A tyrosine on a surface loop stands out in this site, touched by both CDR1 and CDR3 of the starting nanobody. It belongs to the target, a YdhG-like domain-containing protein from Micrococcales. Nobody has measured binding here: every structure and outcome is a computed prediction.

Target sequence: MSRMGEVDEYVAGLDEPARSAIAAVYRVARATIPDAVEGRGYGMPALRYRDAALLSVMQAKAHLGLYPFSPAVIAALADELAGFDTAKGTIRFTPQHPLPDDLVERLVSLRRDEIDASVGGRR

Starting binder, numbered sequentially rather than by an antibody scheme: QWQLVESGGGLVQAGGSLRLSCTASGFTFSDMLVGWYRQTAGNEREWVAFIAWDGVELYADSVKGRFTISRDNAKNTVYLQMNSLKPEDTAVYYCATYELRDGSDVREKVYWGQGTPVTVSS

In silico complex, binder last:
Amino acid sequence: MSRMGEVDEYVAGLDEPARSAIAAVYRVARATIPDAVEGRGYGMPALRYRDAALLSVMQAKAHLGLYPFSPAVIAALADELAGFDTAKGTIRFTPQHPLPDDLVERLVSLRRDEIDASVGGRR
Amino acid sequence: QWQLVESGGGLVQAGGSLRLSCTASGFTFSDMLVGWYRQTAGNEREWVAFIAWDGVELYADSVKGRFTISRDNAKNTVYLQMNSLKPEDTAVYYCATYELRDGSDVREKVYWGQGTPVTVSS
């Protein structure tokens, strides 16, 4: 017997075009970090990795928001993010101006690396 | 130093309304991620509602259509408007905020208020 995870349940409740746009980001993220599991992070439905928040992607009123949960990750990719509005901890995009798949891969990989370094003491 | 202070709790008849407030100091309000939780004796805290600085709002199924979360940046305050209250809404209500930290500290840091009790009598 299966139940929808918290991310899948959230995405299933969205209308198009937000549903497909957010689902596409999660698809790339899950393919990149297959050990990620669904849960909550910072009060939002999120992917988790080694008991830390990895990624959340949410619909706001005027945009979609990707939350990598790391100001350092956003800073590290500042040049690649120049075409997108960023706020503290949030990258804004829309279905009409999506994040490229390779950028999503890099965002979530850098966050995974932070989590691994923190949890494992770099080993 | 940060503080979160909840207010607005009290005793109300079933079907009534209350407005809870959560006022923050030591955090920039525009950066706040705020959740409302509630707790009955002997149970874990239950998530109720969430608001992000960018307009995301989420609600637990048990309160959808009855509760509304909102914020007032000028007052550095988040509100929970609770309508059509039921006896099962009786709990201590807590606001919680989340602060993003640099990448060297990957675990969520949650800051809790002291709680505001709500009693809904039948």
């Amino acid at each position: 017997m299966s139940r929808m995870g918290e991310v899948d349940e959230y995405v299933a409740g969205l209308d198009e075009p937000a549903r497909s746009a957010i689902a596409a980001v999660y698809r790339v993220a899950r393919a990149t970090i297959p050990d990620a599991v669904e849960g909550r992070g910072y009060g939002m439905p999120a992917l988790r990795y080694r008991d830390a928040a990895l990624l959340s992607v949410m619909q706001a009123k005027a945009h979609l928001g990707l939350y990598p949960f790391s100001p350092a990750v956003i800073a590290a990719l500042a040049d690649e993010l120049a075409g997108f509005d960023t706020a503290k901890g949030t990258i804004r995009f829309t279905p009409q101006h999506p994040l490229p798949d390779d950028l999503v891969e890099r965002l979530v990989s850098l966050r995974r690396d932070e989590i691994d370094a923190s949890v494992g003491g770099r080993r | 130093q940060w503080q979160l202070v909840e207010s607005g709790g009290g005793l109300v008849q079933a079907g009534g309304s209350l407005r809870l407030s959560c006022t923050a100091s030591g955090f920039t309000f525009s950066d706040m991620l705020v959740g409302w939780y509630r707790q009955t004796a002997g149970n874990e805290r239950e998530w109720v509602a969430f608001i992000a600085w960018d307009g995301v709002e989420l609600y637990a199924d048990s309160v959808k259509g009855r509760f509304t979360i909102s914020r007032d940046n000028a007052k550095n305050t988040v509100y929970l408007q609770m309508n059509s209250l039921k006896p099962e809404d009786t709990a201590v209500y807590y606001c919680a905020t989340y602060e993003l930290r640099d990448g060297s500290d990957v675990r969520e840091k949650v800051y809790w208020g002291q709680g505001t009790p709500v009693t809904v009598s039948s």

Each design changes the template, meaning the best binder so far.

Real talk, is isoleucine in place of the binder's Leu33, which rests on target Tyr42 from CDR1, bad news for binding? No, the predicted news is neutral. Isoleucine keeps that contact, probably because it is similarly sized and hydrophobic. The template keeps leucine.

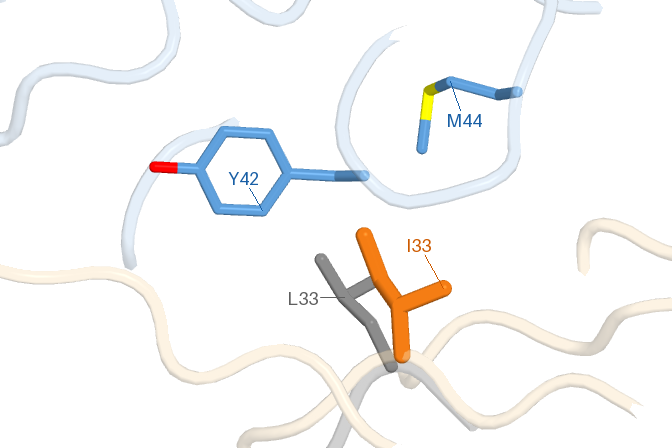
Isoleucine (orange) in place of Leu33 (gray), with target Tyr42 and Met44 (blue). The close-ups each come from a single predicted structure, whose polar contacts are dashed; a bond that most other predictions lack is treated as absent in the text.

Is serine in place of CDR3's Tyr98, which lies against target Tyr42 and Gly43, expected to increase affinity? No, about the same affinity is expected, and the template stands. Serine still reaches Tyr42, and new contacts from binder Leu33 and Trp53 may offset the lost ring.

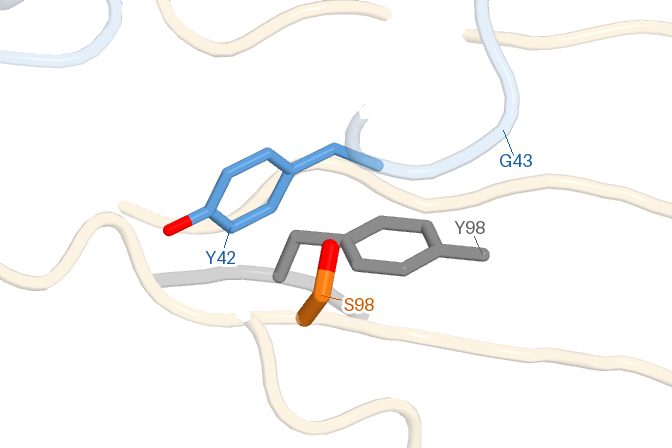
Serine in place of Tyr98, with target Tyr42 and Gly43.

In CDR2, Phe50 touches target Gly43 and Met44, Val56 touches target Met58 and Ala60, and Leu58 touches target Tyr10, Pro45 and Met58. Can you tell me whether tyrosine, histidine and valine in their respective places damage the interface? Yes, predicted binding suffers. Histidine hydrogen-bonds to target His63 and Tyr67, but tyrosine loses Gly43 and valine only grazes Met58. The lost packing may outweigh the new bonds.

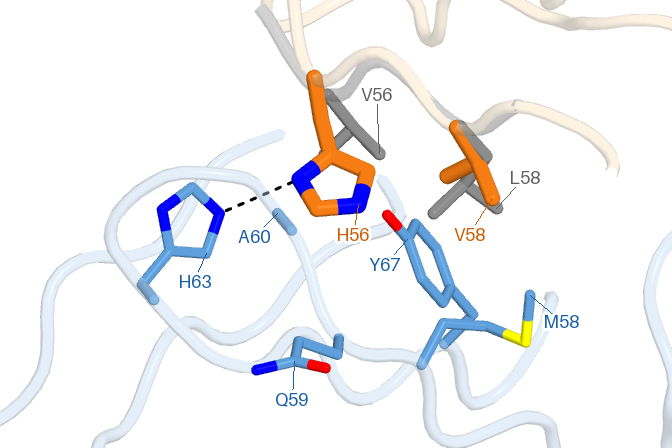
Histidine and valine in place of Val56 and Leu58, with the template overlaid on the new pose near target Met58, His63 and Tyr67.

CDR2's Trp53 nestles against target Tyr67, Lys88 and Thr90, hydrogen-bonding to the last. Is the interaction likely to be reinforced by lysine in its place? No, it is predicted to be badly undermined. No reliable pose emerges, but a flexible cation beside Lys88 seems a poor substitute for a broad ring.

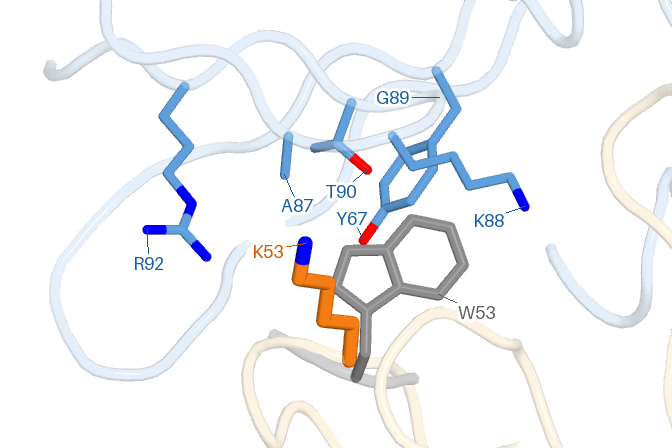
Lysine in place of Trp53, laid onto the template's pose near target Tyr67, Lys88 and Thr90.

Besides Trp53's hold on that patch, CDR3's Leu100 touches target Tyr42 and Phe69, while its Gly103 grazes target Glu114. Honestly, are aspartate in place of Trp53, glutamate in place of Leu100 and leucine in place of Gly103 bad news? Yes, modelled binding suffers greatly. Glutamate forms a salt bridge with target Lys88, binder Asp31 loses its own, and leucine reaches target Ala72. Aspartate scarcely meets the tryptophan's patch, a plausible cause that this design cannot isolate.

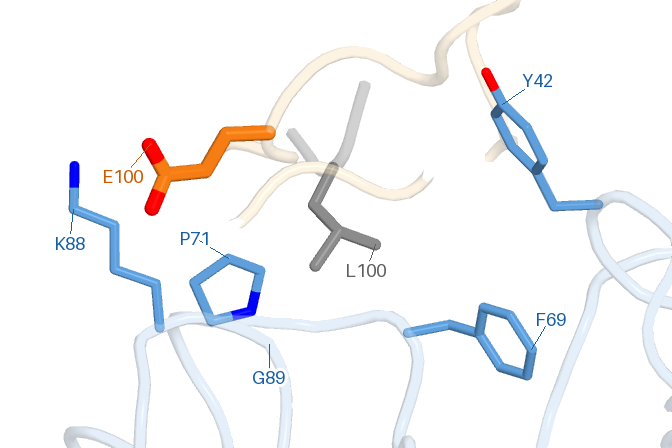
Glutamate in place of Leu100, with target Tyr42, Phe69, Pro71 and Lys88.

CDR3's Val106 sits against target Ala52 and the helix from Arg111 to Ser118, with a backbone hydrogen bond to Arg111. Binder Arg107 brushes target Tyr42, and binder Phe50 covers target Gly43 and Met44. Are leucine in place of Phe50, tyrosine in place of Val106 and valine in place of Arg107 expected to increase affinity? No, a decrease is expected. Leucine keeps only Met44, neither new CDR3 residue holds a contact, and salt bridges to target Lys88 and Arg48 vanish. Tyrosine may be too bulky for valine's seat.

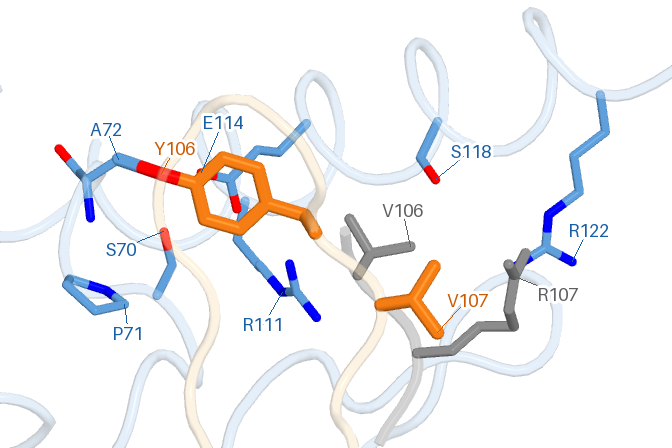
Tyrosine and valine in place of Val106 and Arg107, with target Arg111, Glu114 and Ser118.

Binder Tyr98 and Leu100 both touch target Tyr42, while binder Val106 meets the helix. Could you say whether arginine, serine and isoleucine in their respective places damage the interface? Yes, binding is predicted to suffer severely. The pose is too uncertain to read, though losing two hydrophobic neighbours of Tyr42 may contribute.

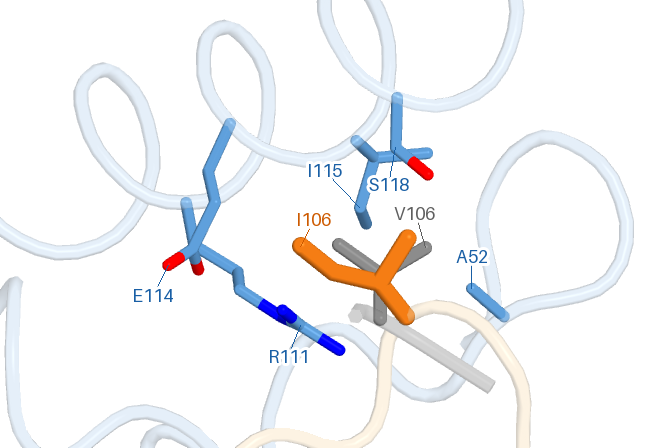
Isoleucine in place of Val106, with target Ala52, Arg111 and Ile115.

Is the interaction likely to be reinforced by threonine in place of Trp53, the binder's ring against target Tyr67, Lys88 and Thr90? No, the prediction has it undermined. Threonine only skims Lys88 and Thr90 and lacks the hydrogen bond, suggesting it is too short for this surface.

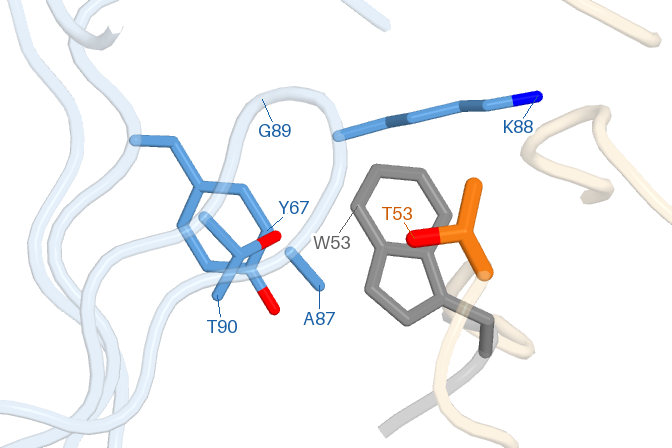
Threonine in place of Trp53, with target Tyr67, Lys88 and Thr90.

Frankly, is proline in place of Tyr98, the binder's contact with target Tyr42 and Gly43, bad news? Yes, computed binding suffers. Proline keeps Tyr42, but the binder loses contacts with target Phe69 and Ala52 and its salt bridge to Lys88. Since serine is tolerated here, proline's backbone constraint is a likelier culprit than the missing aromatic ring.

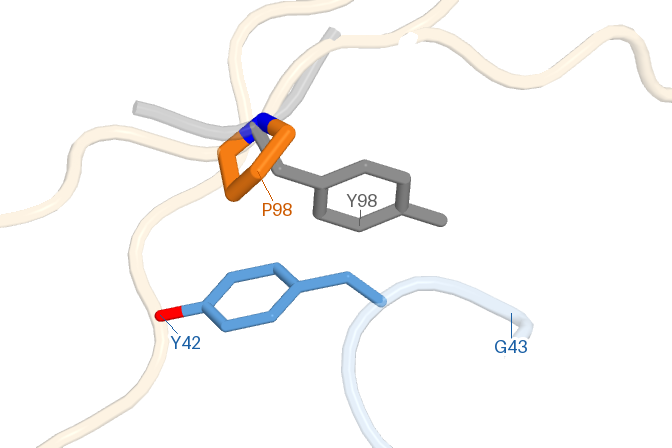
Proline in place of Tyr98, with target Tyr42 and Gly43.

Binder Leu58 touches target Tyr10, Pro45 and Met58, while binder Tyr98 and Leu100 share target Tyr42. Are tyrosine in place of Leu58, tryptophan in place of Tyr98 and arginine in place of Leu100 expected to increase affinity? Yes, an increase is expected, and this becomes the template. In a shifted pose, tyrosine spans target Met58, Gln59 and Ala60 and hydrogen-bonds to Tyr67. Tryptophan retains target Tyr42 and Gly43, while arginine hardly reaches Tyr42. A ring with a hydroxyl plausibly suits the partly polar patch around Tyr67, but the three changes share the credit.

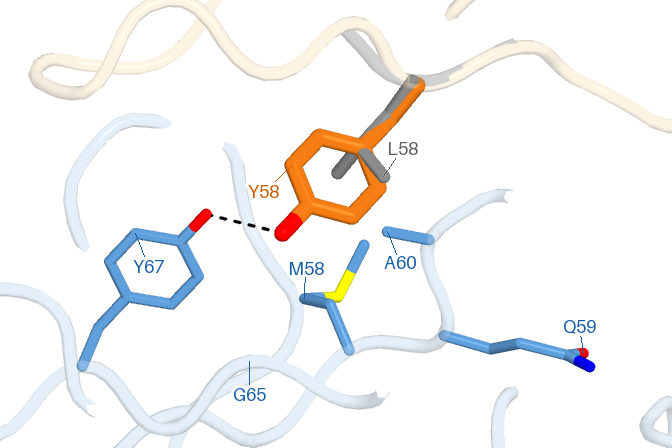
Tyrosine in place of Leu58, with the previous template overlaid on the new pose near target Met58, Gln59, Ala60 and Tyr67.

Would you be able to tell me whether aspartate in place of CDR1's Ser30, which has no lasting target contact, damages the interface? No, it is predicted to benefit binding, and it joins the template. Aspartate has no lasting contact either. Binder Trp47 gains target Pro45, but the contacts offer no clear explanation.

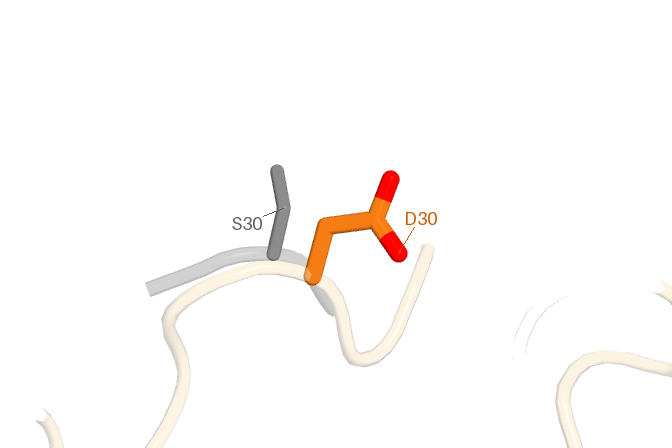
Aspartate in place of Ser30, with no target residue near enough to draw.

Is the interaction likely to be reinforced by proline in place of CDR3's Arg101, which only brushes target Tyr42? Yes, reinforcement is predicted, and proline is carried forward. It settles against target Tyr42 and Phe69, although binder Leu33 loses its contact with Tyr42 and binder Glu108 its hydrogen bond there. The compact ring may suit these aromatics while steadying the loop.

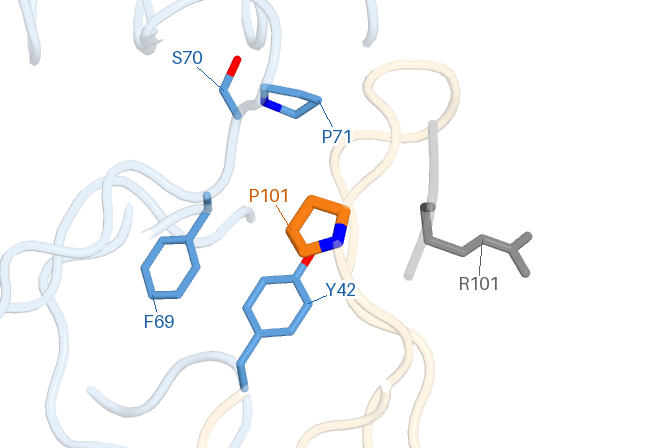
Proline in place of Arg101, with the previous template overlaid on the new pose near target Tyr42 and Phe69.

Real talk, is valine in place of binder Tyr58, which spans target Met58 to Ala60 and hydrogen-bonds to Tyr67, bad news? Yes, predicted binding suffers greatly. Valine keeps only Met58, and the binder's framework loses contacts with target Tyr10, Arg40 and Gly43. Tyrosine's reach may support the whole pose.

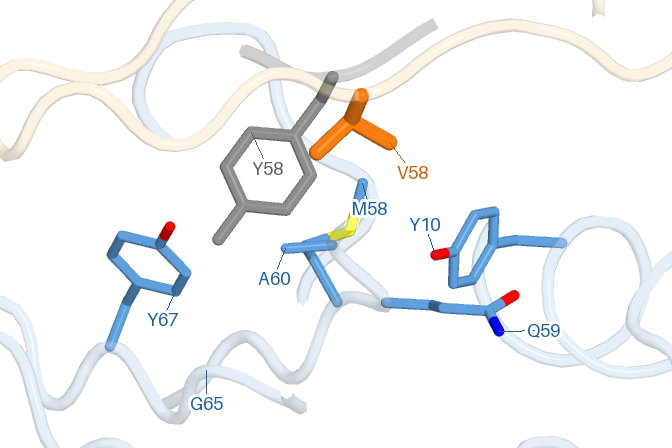
Valine in place of Tyr58, with target Met58, Gln59, Ala60 and Tyr67.

The template's Tyr58 holds that same patch, its Arg100 now touches target Lys88, and its Val106 meets the helix. Are leucine, proline and threonine in their respective places expected to increase affinity? No, a large decrease is expected. The pose shifts: leucine touches only target Tyr10, proline finds no stable partner, and threonine meets target Ala52 and Ile115. Losing the tyrosine could explain much of this, as the preceding design suggests.

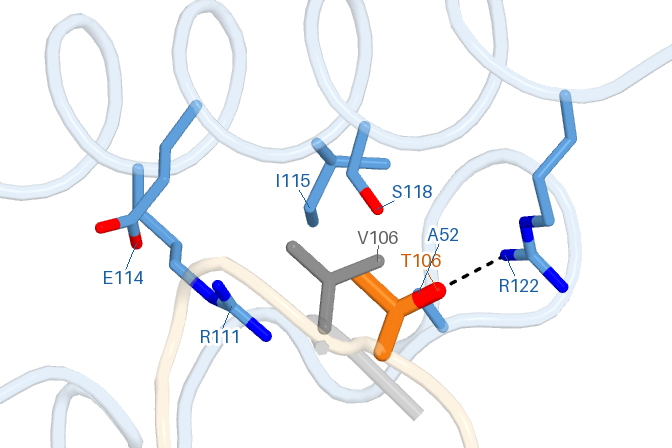
Threonine in place of Val106, with target Ala52, Arg111 and Ile115.

CDR2's Asp54 hydrogen-bonds to target Thr90 and forms a salt bridge with Arg92. In CDR3, Asp105 has no regular partner and Val106 lies on the helix. Can you tell me whether asparagine, isoleucine and alanine in their respective places damage the interface? Yes, modelled binding suffers severely. Asparagine keeps the hydrogen bond but loses the bridge, and isoleucine takes up the helix as alanine leaves it. Lost charge and a rearranged loop may both contribute.

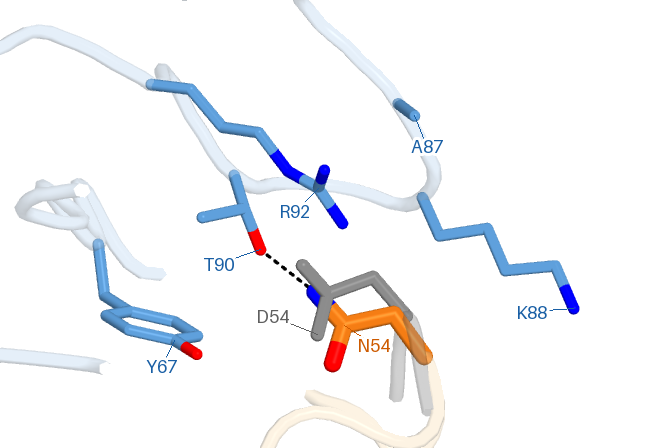
Asparagine in place of Asp54, with target Lys88, Thr90 and Arg92.

The best design overall carries Asp30, Tyr58, Trp98, Arg100 and Pro101. It has a confidently modelled interface and is predicted to bind far better than the starting binder.

Final sequence: QWQLVESGGGLVQAGGSLRLSCTASGFTFDDMLVGWYRQTAGNEREWVAFIAWDGVEYYADSVKGRFTISRDNAKNTVYLQMNSLKPEDTAVYYCATWERPDGSDVREKVYWGQGTPVTVSS

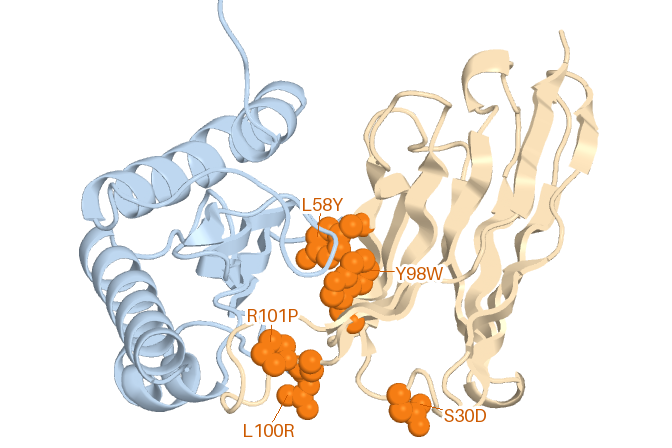
The final complex, with the target pale blue, the binder pale orange and the changed side chains as orange spheres.

So what does this target want? The predictions favor large aromatics in CDR2: tryptophan at 53 against target Tyr42, Tyr67, Phe69 and Lys88, and tyrosine at 58 hydrogen-bonding to target Tyr67. In CDR3 they favor proline at 101 against target Tyr42 and Phe69, and in CDR1 aspartate at 30, for unclear reasons. Binder Phe50 on the target's methionines, Asp54 beside target Arg92 and Val106 on the helix look worth keeping, though they are only changed in combination. The starting binder tolerates isoleucine at 33 and serine at 98. The predictions disfavor small or charged residues at 53, aliphatic replacements for tyrosine at 58, and proline at 98.